# Mutations in a minibinder against a Rhodobacterales cupin domain protein

A histidine, set between a glycine and an alanine on a beta strand, is the most distinctive residue of the site examined here on a cupin domain protein from Rhodobacterales.

Target sequence: MTHQPVFVPANSPDLQVMKEAGRAGLRYRLLIDADGGPSSALCQGLFYIDSGHADSPHHHDVPETIHVIEGKGFAILGDKRQELSPGDTLFIPAGLVHGFEAPESMILLFTFPVERFSDVTYHDAGNA

Starting minibinder, 63 residues: SKVKREKVDGYEVEKLDGTLLRILGVYYDEGDPDTYIFKVEDKDGDDFSVFKYPDITIKPAQN

Here is the predicted structure of the unmutated complex.
């Protein structure tokens, strides 16, 4: 079966709430994902963090890129705290503990090298 | 890993609007003791994370 190109308008996918414990108020739009269309190898979406909220420290078994669409804030990257501004891009290696602090509302474009967002496991930094 | 997580009980975050959030735990970096993320719970039982910023205050919970 031949895959076809997919076009996703910017605000077309519905907002979804993060189901993970401790992440109420974090939302996302899934743009490219094998469940939403004929795609493979890549999962991409928009991650929304409300003003004053944090995405608490965690890690994944796969690498991730983050591109800042909107808002200024901070990334926790292992033992480093990196200032973020719109237009910045991060590469986050698999296994690196990371998180985000949003002093104002932020929108982050995330990309994982997997077919589905549901294949990405969140490992809380506090769980040994 | 330099980031640590500890369970905490007996304290609350107070937001500028007077909202009280029960603290469940804290994430911190031993190399930067001013960097804290608080895991909190609201009155409806929803848990989420906030960070130390000028519009919140930490205080002992009322018994």
């Amino acid at each position: 079966m031949t895959h076809q190109p997919v076009f996703v308008p910017a605000n077309s996918p519905d907002l979804q709430v993060m189901k993970e414990a401790g992440r109420a108020g974090l939302r996302y739009r899934l743009l490219i994902d094998a469940d939403g269309g004929p795609s493979s190898a890549l999962c991409q979406g928009l991650f929304y963090i409300d003003s004053g909220h944090a995405d608490s420290p965690h890690h994944h078994d796969v690498p991730e890129t983050i591109h800042v669409i909107e808002g200024k804030g901070f990334a926790i990257l292992g033992d480093k705290r990196q200032e973020l501004s719109p237009g910045d891009t991060l590469f986050i290696p698999a296994g690196l503990v990371h998180g985000f602090e949003a002093p104002e509302s932020m929108i982050l474009l995330f990309t994982f090298p997997v077919e589905r967002f549901s294949d990405v496991t969140y490992h809380d930094a506090g769980n040994a | 890993s330099k980031v640590k997580r500890e369970k905490v009980d007996g304290y609350e975050v107070e937001k500028l609007d007077g909202t009280l959030l029960r603290i469940l735990g804290v994430y911190y970096d031993e190399g930067d003791p001013d960097t804290y993320i608080f895991k909190v719970e609201d009155k409806d039982g929803d848990d989420f994370s906030v960070f130390k910023y000028p519009d919140i205050t930490i205080k002992p919970a009322q018994n």

All structures and binding outcomes here are computed predictions, not measurements. Each mutant is made from the running best and compared with it. The first running best is the starting design, which has no reliable placement on the target.

## 1. Phe48 to Met

Changing Phe48 to Met, in the binder's fifth strand, is predicted to destabilize the complex. A flexible side chain replaces an aromatic ring, but neither design docks reliably, so contacts cannot explain the result.

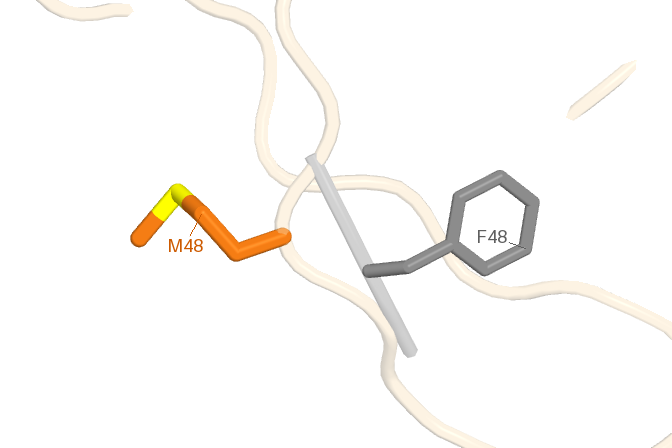
Phe48 to Met, with the old binder overlaid on the new pose, the old side chain gray and the new orange; target residues, otherwise blue, are too distant to appear. Each close-up shows one of several predicted models, with close polar atoms joined by dashes; the discussion ignores those that don't recur across predictions.

## 2. Phe48 to Thr

Binder Phe48 to Thr is also predicted to destabilize the complex. Threonine generally suits strands, yet the binder's placement stays uncertain, and phenylalanine is retained.

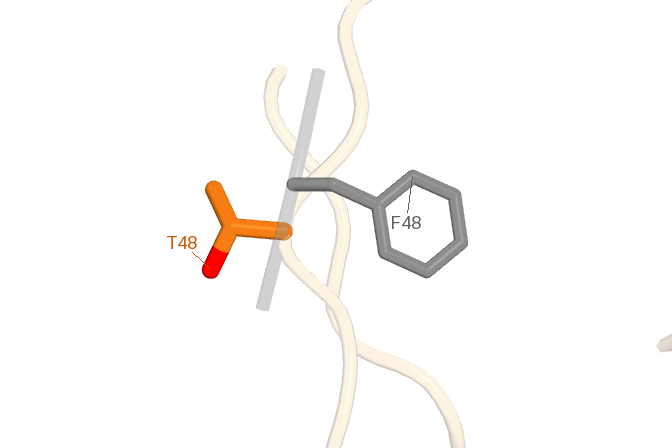
Phe48 to Thr, with the old binder overlaid on the new pose and no target residue nearby.

## 3. Val50 to Arg

Predicted stability falls when Val50, on the same binder strand, becomes Arg. With no dependable pose before or after, the cost of this long, charged side chain cannot be traced to a contact.

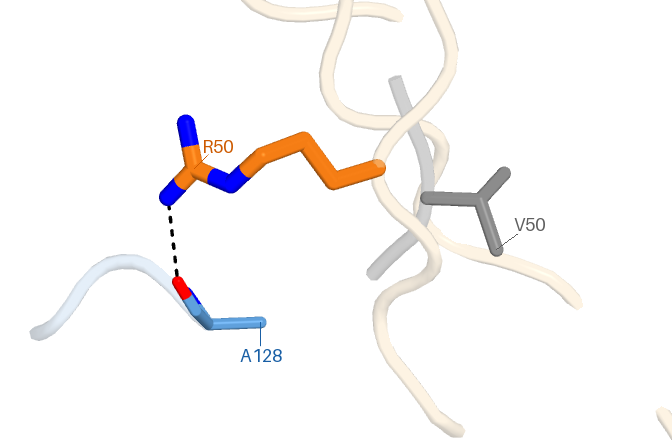
Val50 to Arg, with the old binder overlaid on the new pose and target Ala128 shown.

## 4. Asp47 to Val

Asp47 to Val, also in the fifth strand, is predicted to stabilize the complex and is carried forward. The binder now takes a defined pose, in which Val47 rests against target Gly22 and forms backbone hydrogen bonds with target Arg23 and Ala24. Valine favors strand geometry much more than aspartate does, which may help align the backbones.

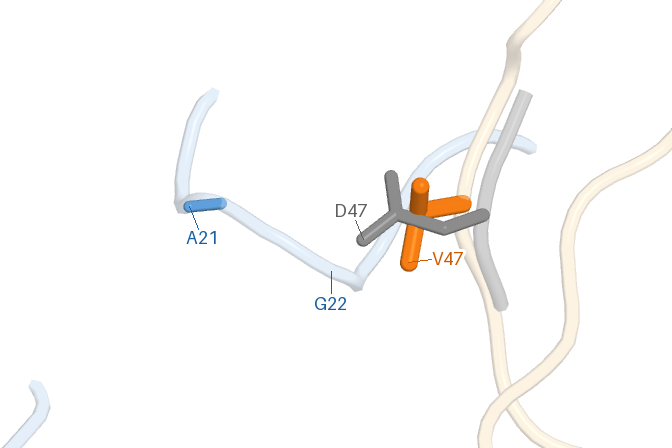
Asp47 to Val, beside target Ala21 and Gly22.

## 5. Asp46 to Tyr

The neighboring binder mutation, Asp46 to Tyr, is predicted to destabilize the complex. Asp46 lies against target Ala24, whereas the mutant has no settled pose. The ring may be too large for this spot.

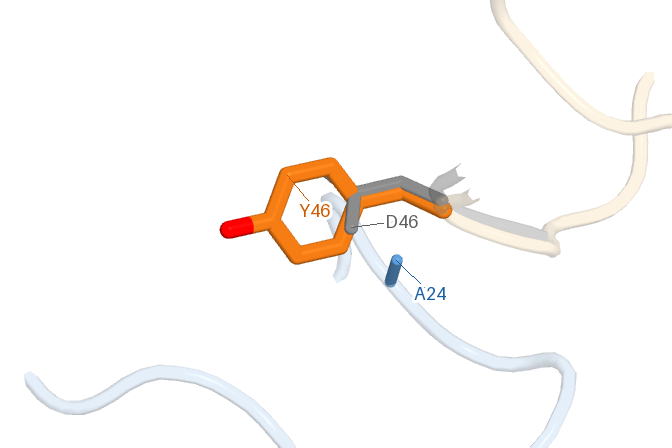
Asp46 to Tyr, with target Ala24.

## 6. Tyr27 to Leu

A large destabilization is predicted for Tyr27 to Leu, in the binder's third strand. Tyrosine packs against target Ser56, Pro57 and Asp124 and hydrogen bonds to that aspartate. Leucine offers neither a flat ring nor a hydroxyl, which probably explains why the mutant no longer docks reliably.

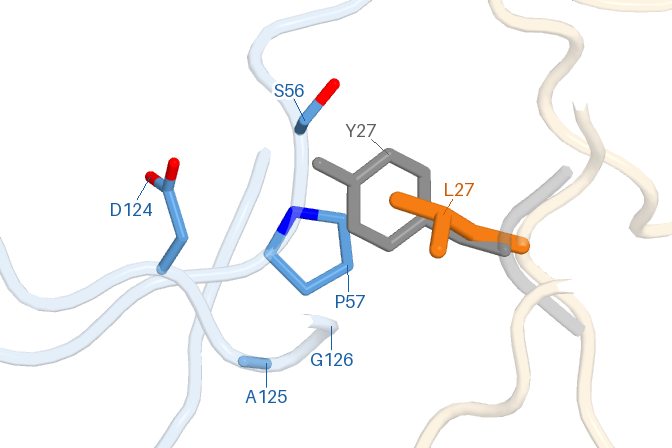
Tyr27 to Leu, with target Ser56, Pro57 and Asp124 through Gly126.

## 7. Phe51 to Gln

Replacing Phe51 with Gln in the binder's fifth strand is predicted to destabilize the complex. The ring spans two target segments, Gly52 through Ala54, which includes the histidine, and Glu101 through Pro103. With glutamine the pose becomes uncertain, suggesting that this broad nonpolar face anchors the binder.

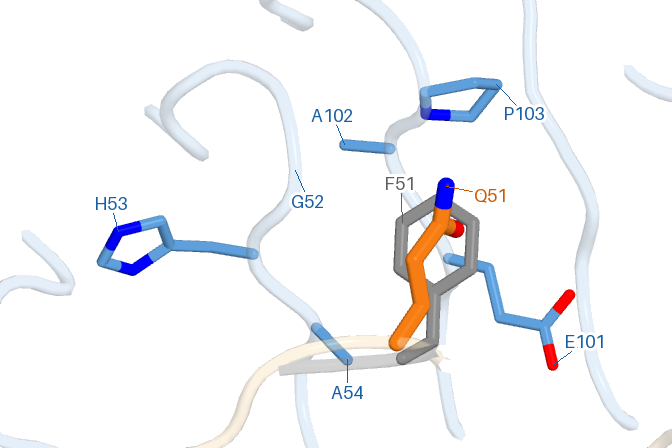
Phe51 to Gln, with target Gly52 through Ala54 and Glu101 through Pro103.

## 8. Ser1 to Pro

Ser1 to Pro, at the binder's amino terminus, leaves predicted stability essentially unchanged and is not kept. Serine only grazes target Asp79, and proline makes no consistent contact, so the position appears to contribute little.

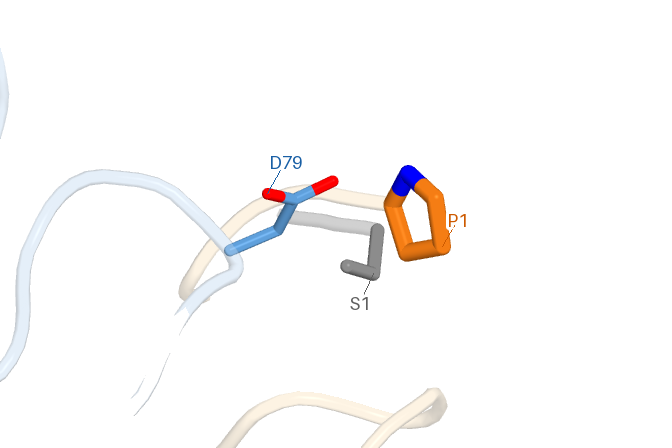
Ser1 to Pro, with target Asp79.

## 9. Asp29 to Ile

Asp29 to Ile, in the third strand, is predicted to stabilize the complex and joins the running best. Where aspartate merely brushes target Asp79, isoleucine packs against it. Binder Lys2 also gains contact with Asp79, and binder Ile37 with target Ser56. Removing repulsion between carboxylates plausibly lets the surfaces close together.

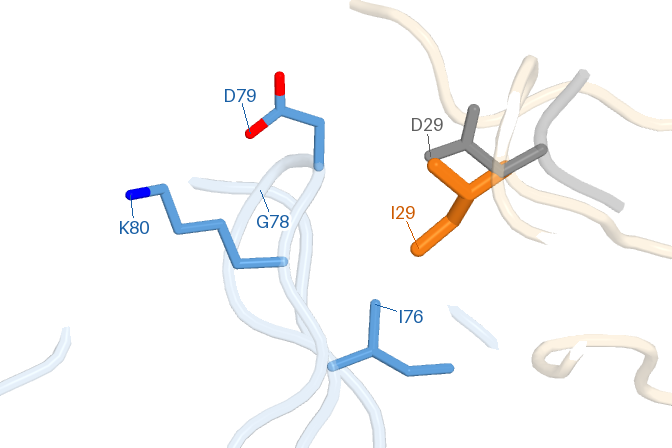
Asp29 to Ile, with target Ile76, Gly78, Asp79 and Lys80.

## 10. Val50 to Lys

Binder Val50 to Lys is predicted to destabilize the complex. Valine lightly touches target Gly52, His53 and Ala54. Lysine hydrogen bonds to the Gly52 backbone, while binder Ile37 loses target Ser56. Since arginine also fares worse, a compact, strand-favoring residue may suit this position better than a long cation.

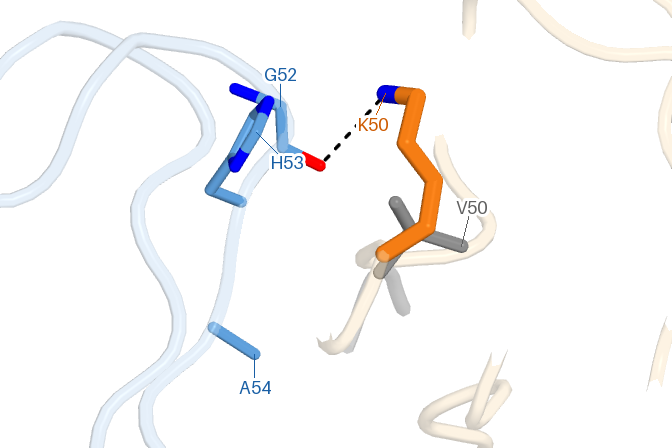
Val50 to Lys, beside target Gly52, His53 and Ala54.

## 11. Ser49 to Leu

Ser49 to Leu, in the fifth strand, is predicted to destabilize the complex severely. Both residues pack against target Ala54 and pair with its backbone. Leucine also reaches target Ser56, which binder Ile37 ceases to contact. Crowding beside the paired strands is a possible cause, though the contacts alone do not explain so large a loss.

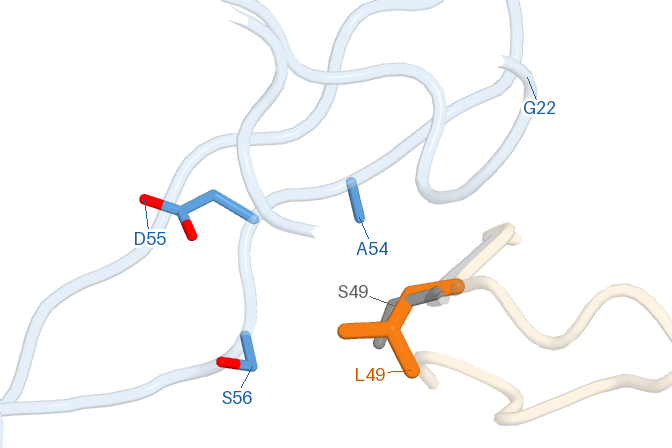
Ser49 to Leu, with target Gly22 and Ala54 through Ser56.

## 12. Arg5 to Tyr

Predicted stability rises with Arg5 to Tyr, in the binder's first strand, and this mutant becomes the running best. Either side chain lies against Gly126 in a target helix, and a flat ring may cover the glycine better. Binder Ile37 again loses target Ser56, so that contact seems dispensable.

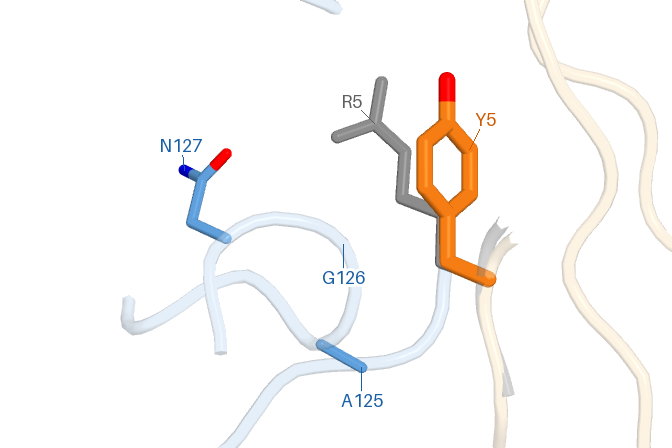
Arg5 to Tyr, with target Ala125, Gly126 and Asn127.

## 13. Ile29 to Val

Shortening binder Ile29 to Val makes little difference to predicted stability, and isoleucine stays. Valine keeps the contact with target Asp79 but gives up target Ile76. An uncharged, branched side chain therefore seems to matter more than the extra reach.

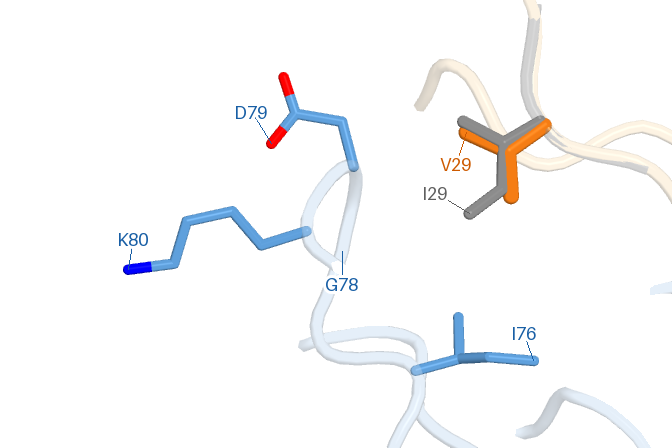
Ile29 to Val, with target Ile76, Gly78, Asp79 and Lys80.

## 14. Phe51 to Trp

Enlarging binder Phe51 to Trp is predicted to destabilize the complex. Tryptophan retains target Glu101 and Pro103 and adds a backbone hydrogen bond with Gly52, but no longer packs against Gly52, His53 or Ala102. The larger ring apparently fits less well across these target segments.

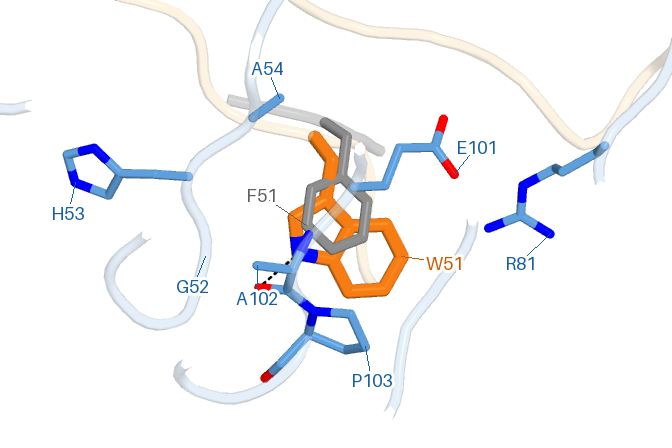
Phe51 to Trp, with target Gly52 through Ala54, Arg81 and Glu101 through Pro103.

## 15. Val47 to Tyr

A less stable complex is predicted for binder Val47 to Tyr. The backbone bond to target Ala24 survives, but the bond to Arg23 and the packing against Gly22 disappear. Binder Thr35 and Asp46 also lose target Ile76 and Ala24, respectively, suggesting that the bulky ring shifts the binder.

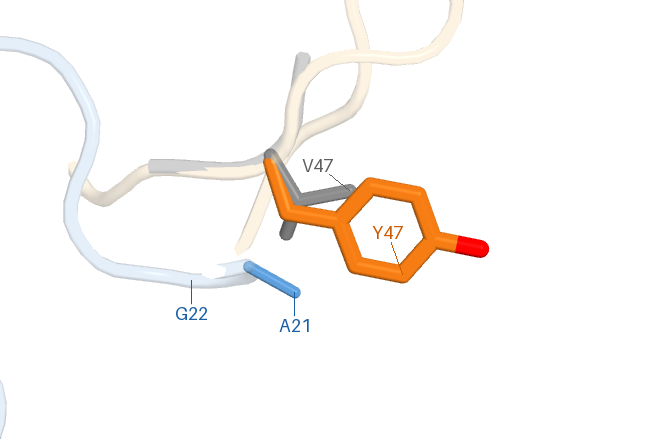
Val47 to Tyr, beside target Ala21 and Gly22.

## 16. Tyr53 to Asn

Tyr53 to Asn, in a binder loop, is predicted to stabilize the complex and is carried forward. Tyrosine rests on target Pro103, whereas asparagine only skims target Gly52. The contacts do not account for the gain, although asparagine may adopt the loop's shape more easily.

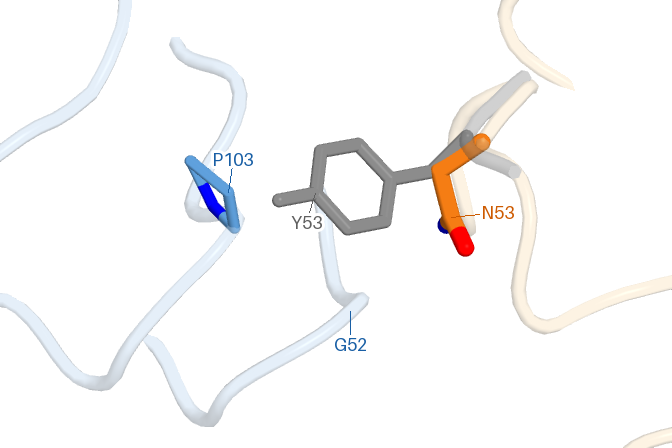
Tyr53 to Asn, with target Gly52 and Pro103.

## 17. Phe51 to Gln

In the current running best, Phe51 to Gln is again predicted to destabilize the complex. This time the pose holds: glutamine packs against target Gly52, Glu101 and Pro103, pairs with the Gly52 backbone and hydrogen bonds to the Ala102 backbone. These bonds apparently cannot replace the ring's packing against target His53 and Ala102.

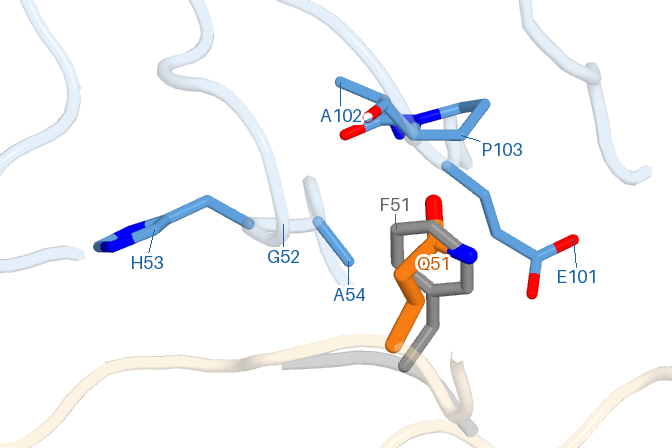
Phe51 to Gln, with target Gly52 through Ala54 and Glu101 through Pro103.

## 18. Val47 to Glu

Binder Val47 to Glu is predicted to be roughly neutral, so valine remains. The backbone bonds to target Arg23 and Ala24 persist, although packing against Gly22 is lost and binder Phe48 loses target Ala24. Glutamate's tolerance suggests that aspartate's drawback here is its poor fit to strand geometry rather than its charge.

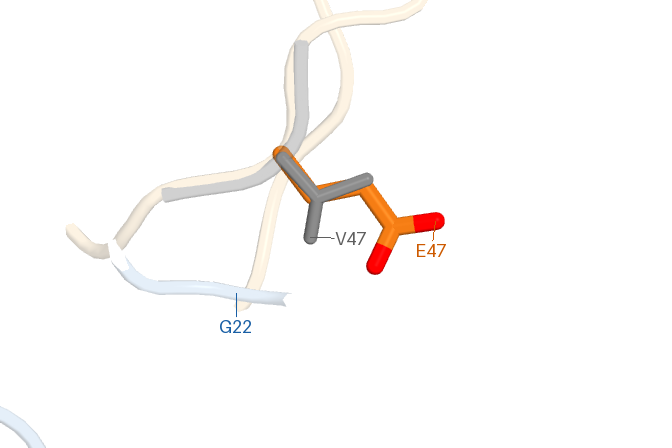
Val47 to Glu, with target Gly22.

## The resulting design and the target's preferences

The best design overall combines Asp47 to Val, Asp29 to Ile, Arg5 to Tyr and Tyr53 to Asn. Its interface is confidently modelled, and its complex is predicted to be far more stable than that of the starting design.

Final sequence: SKVKYEKVDGYEVEKLDGTLLRILGVYYIEGDPDTYIFKVEDKDGDVFSVFKNPDITIKPAQN

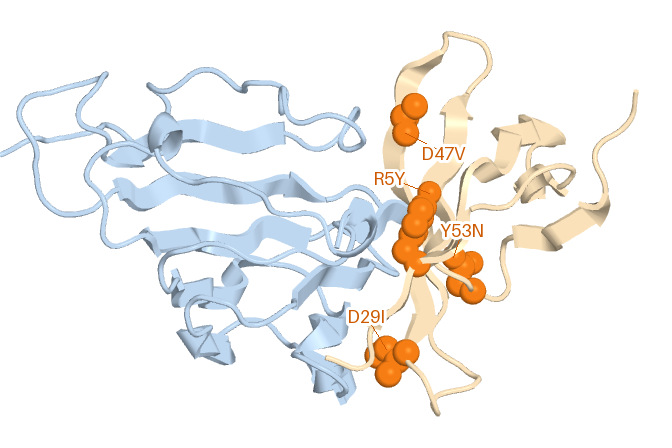
The final complex, with the target pale blue, the binder pale orange and side chains that differ from the start as orange spheres.

The predictions favor a binder strand that pairs with the target backbone, through position 47 at target Arg23 and Ala24 and through position 49 at target Ala54. Valine or glutamate serves at 47, and a small serine is much preferred to leucine at 49. Two binder aromatics appear to anchor the interface: Phe51 across target His53 and Glu101 through Pro103, and Tyr27 against target Pro57 and Asp124. Around them, the favored binder residues are isoleucine or valine at 29, tyrosine at 5, phenylalanine at 48, valine at 50 and asparagine at 53.

The predictions disfavor aspartate at binder positions 29 and 47, bulky replacements at 46, 47 and 49, and long cations at 50. They also argue against exchanging either aromatic anchor, even where the replacement adds hydrogen bonds.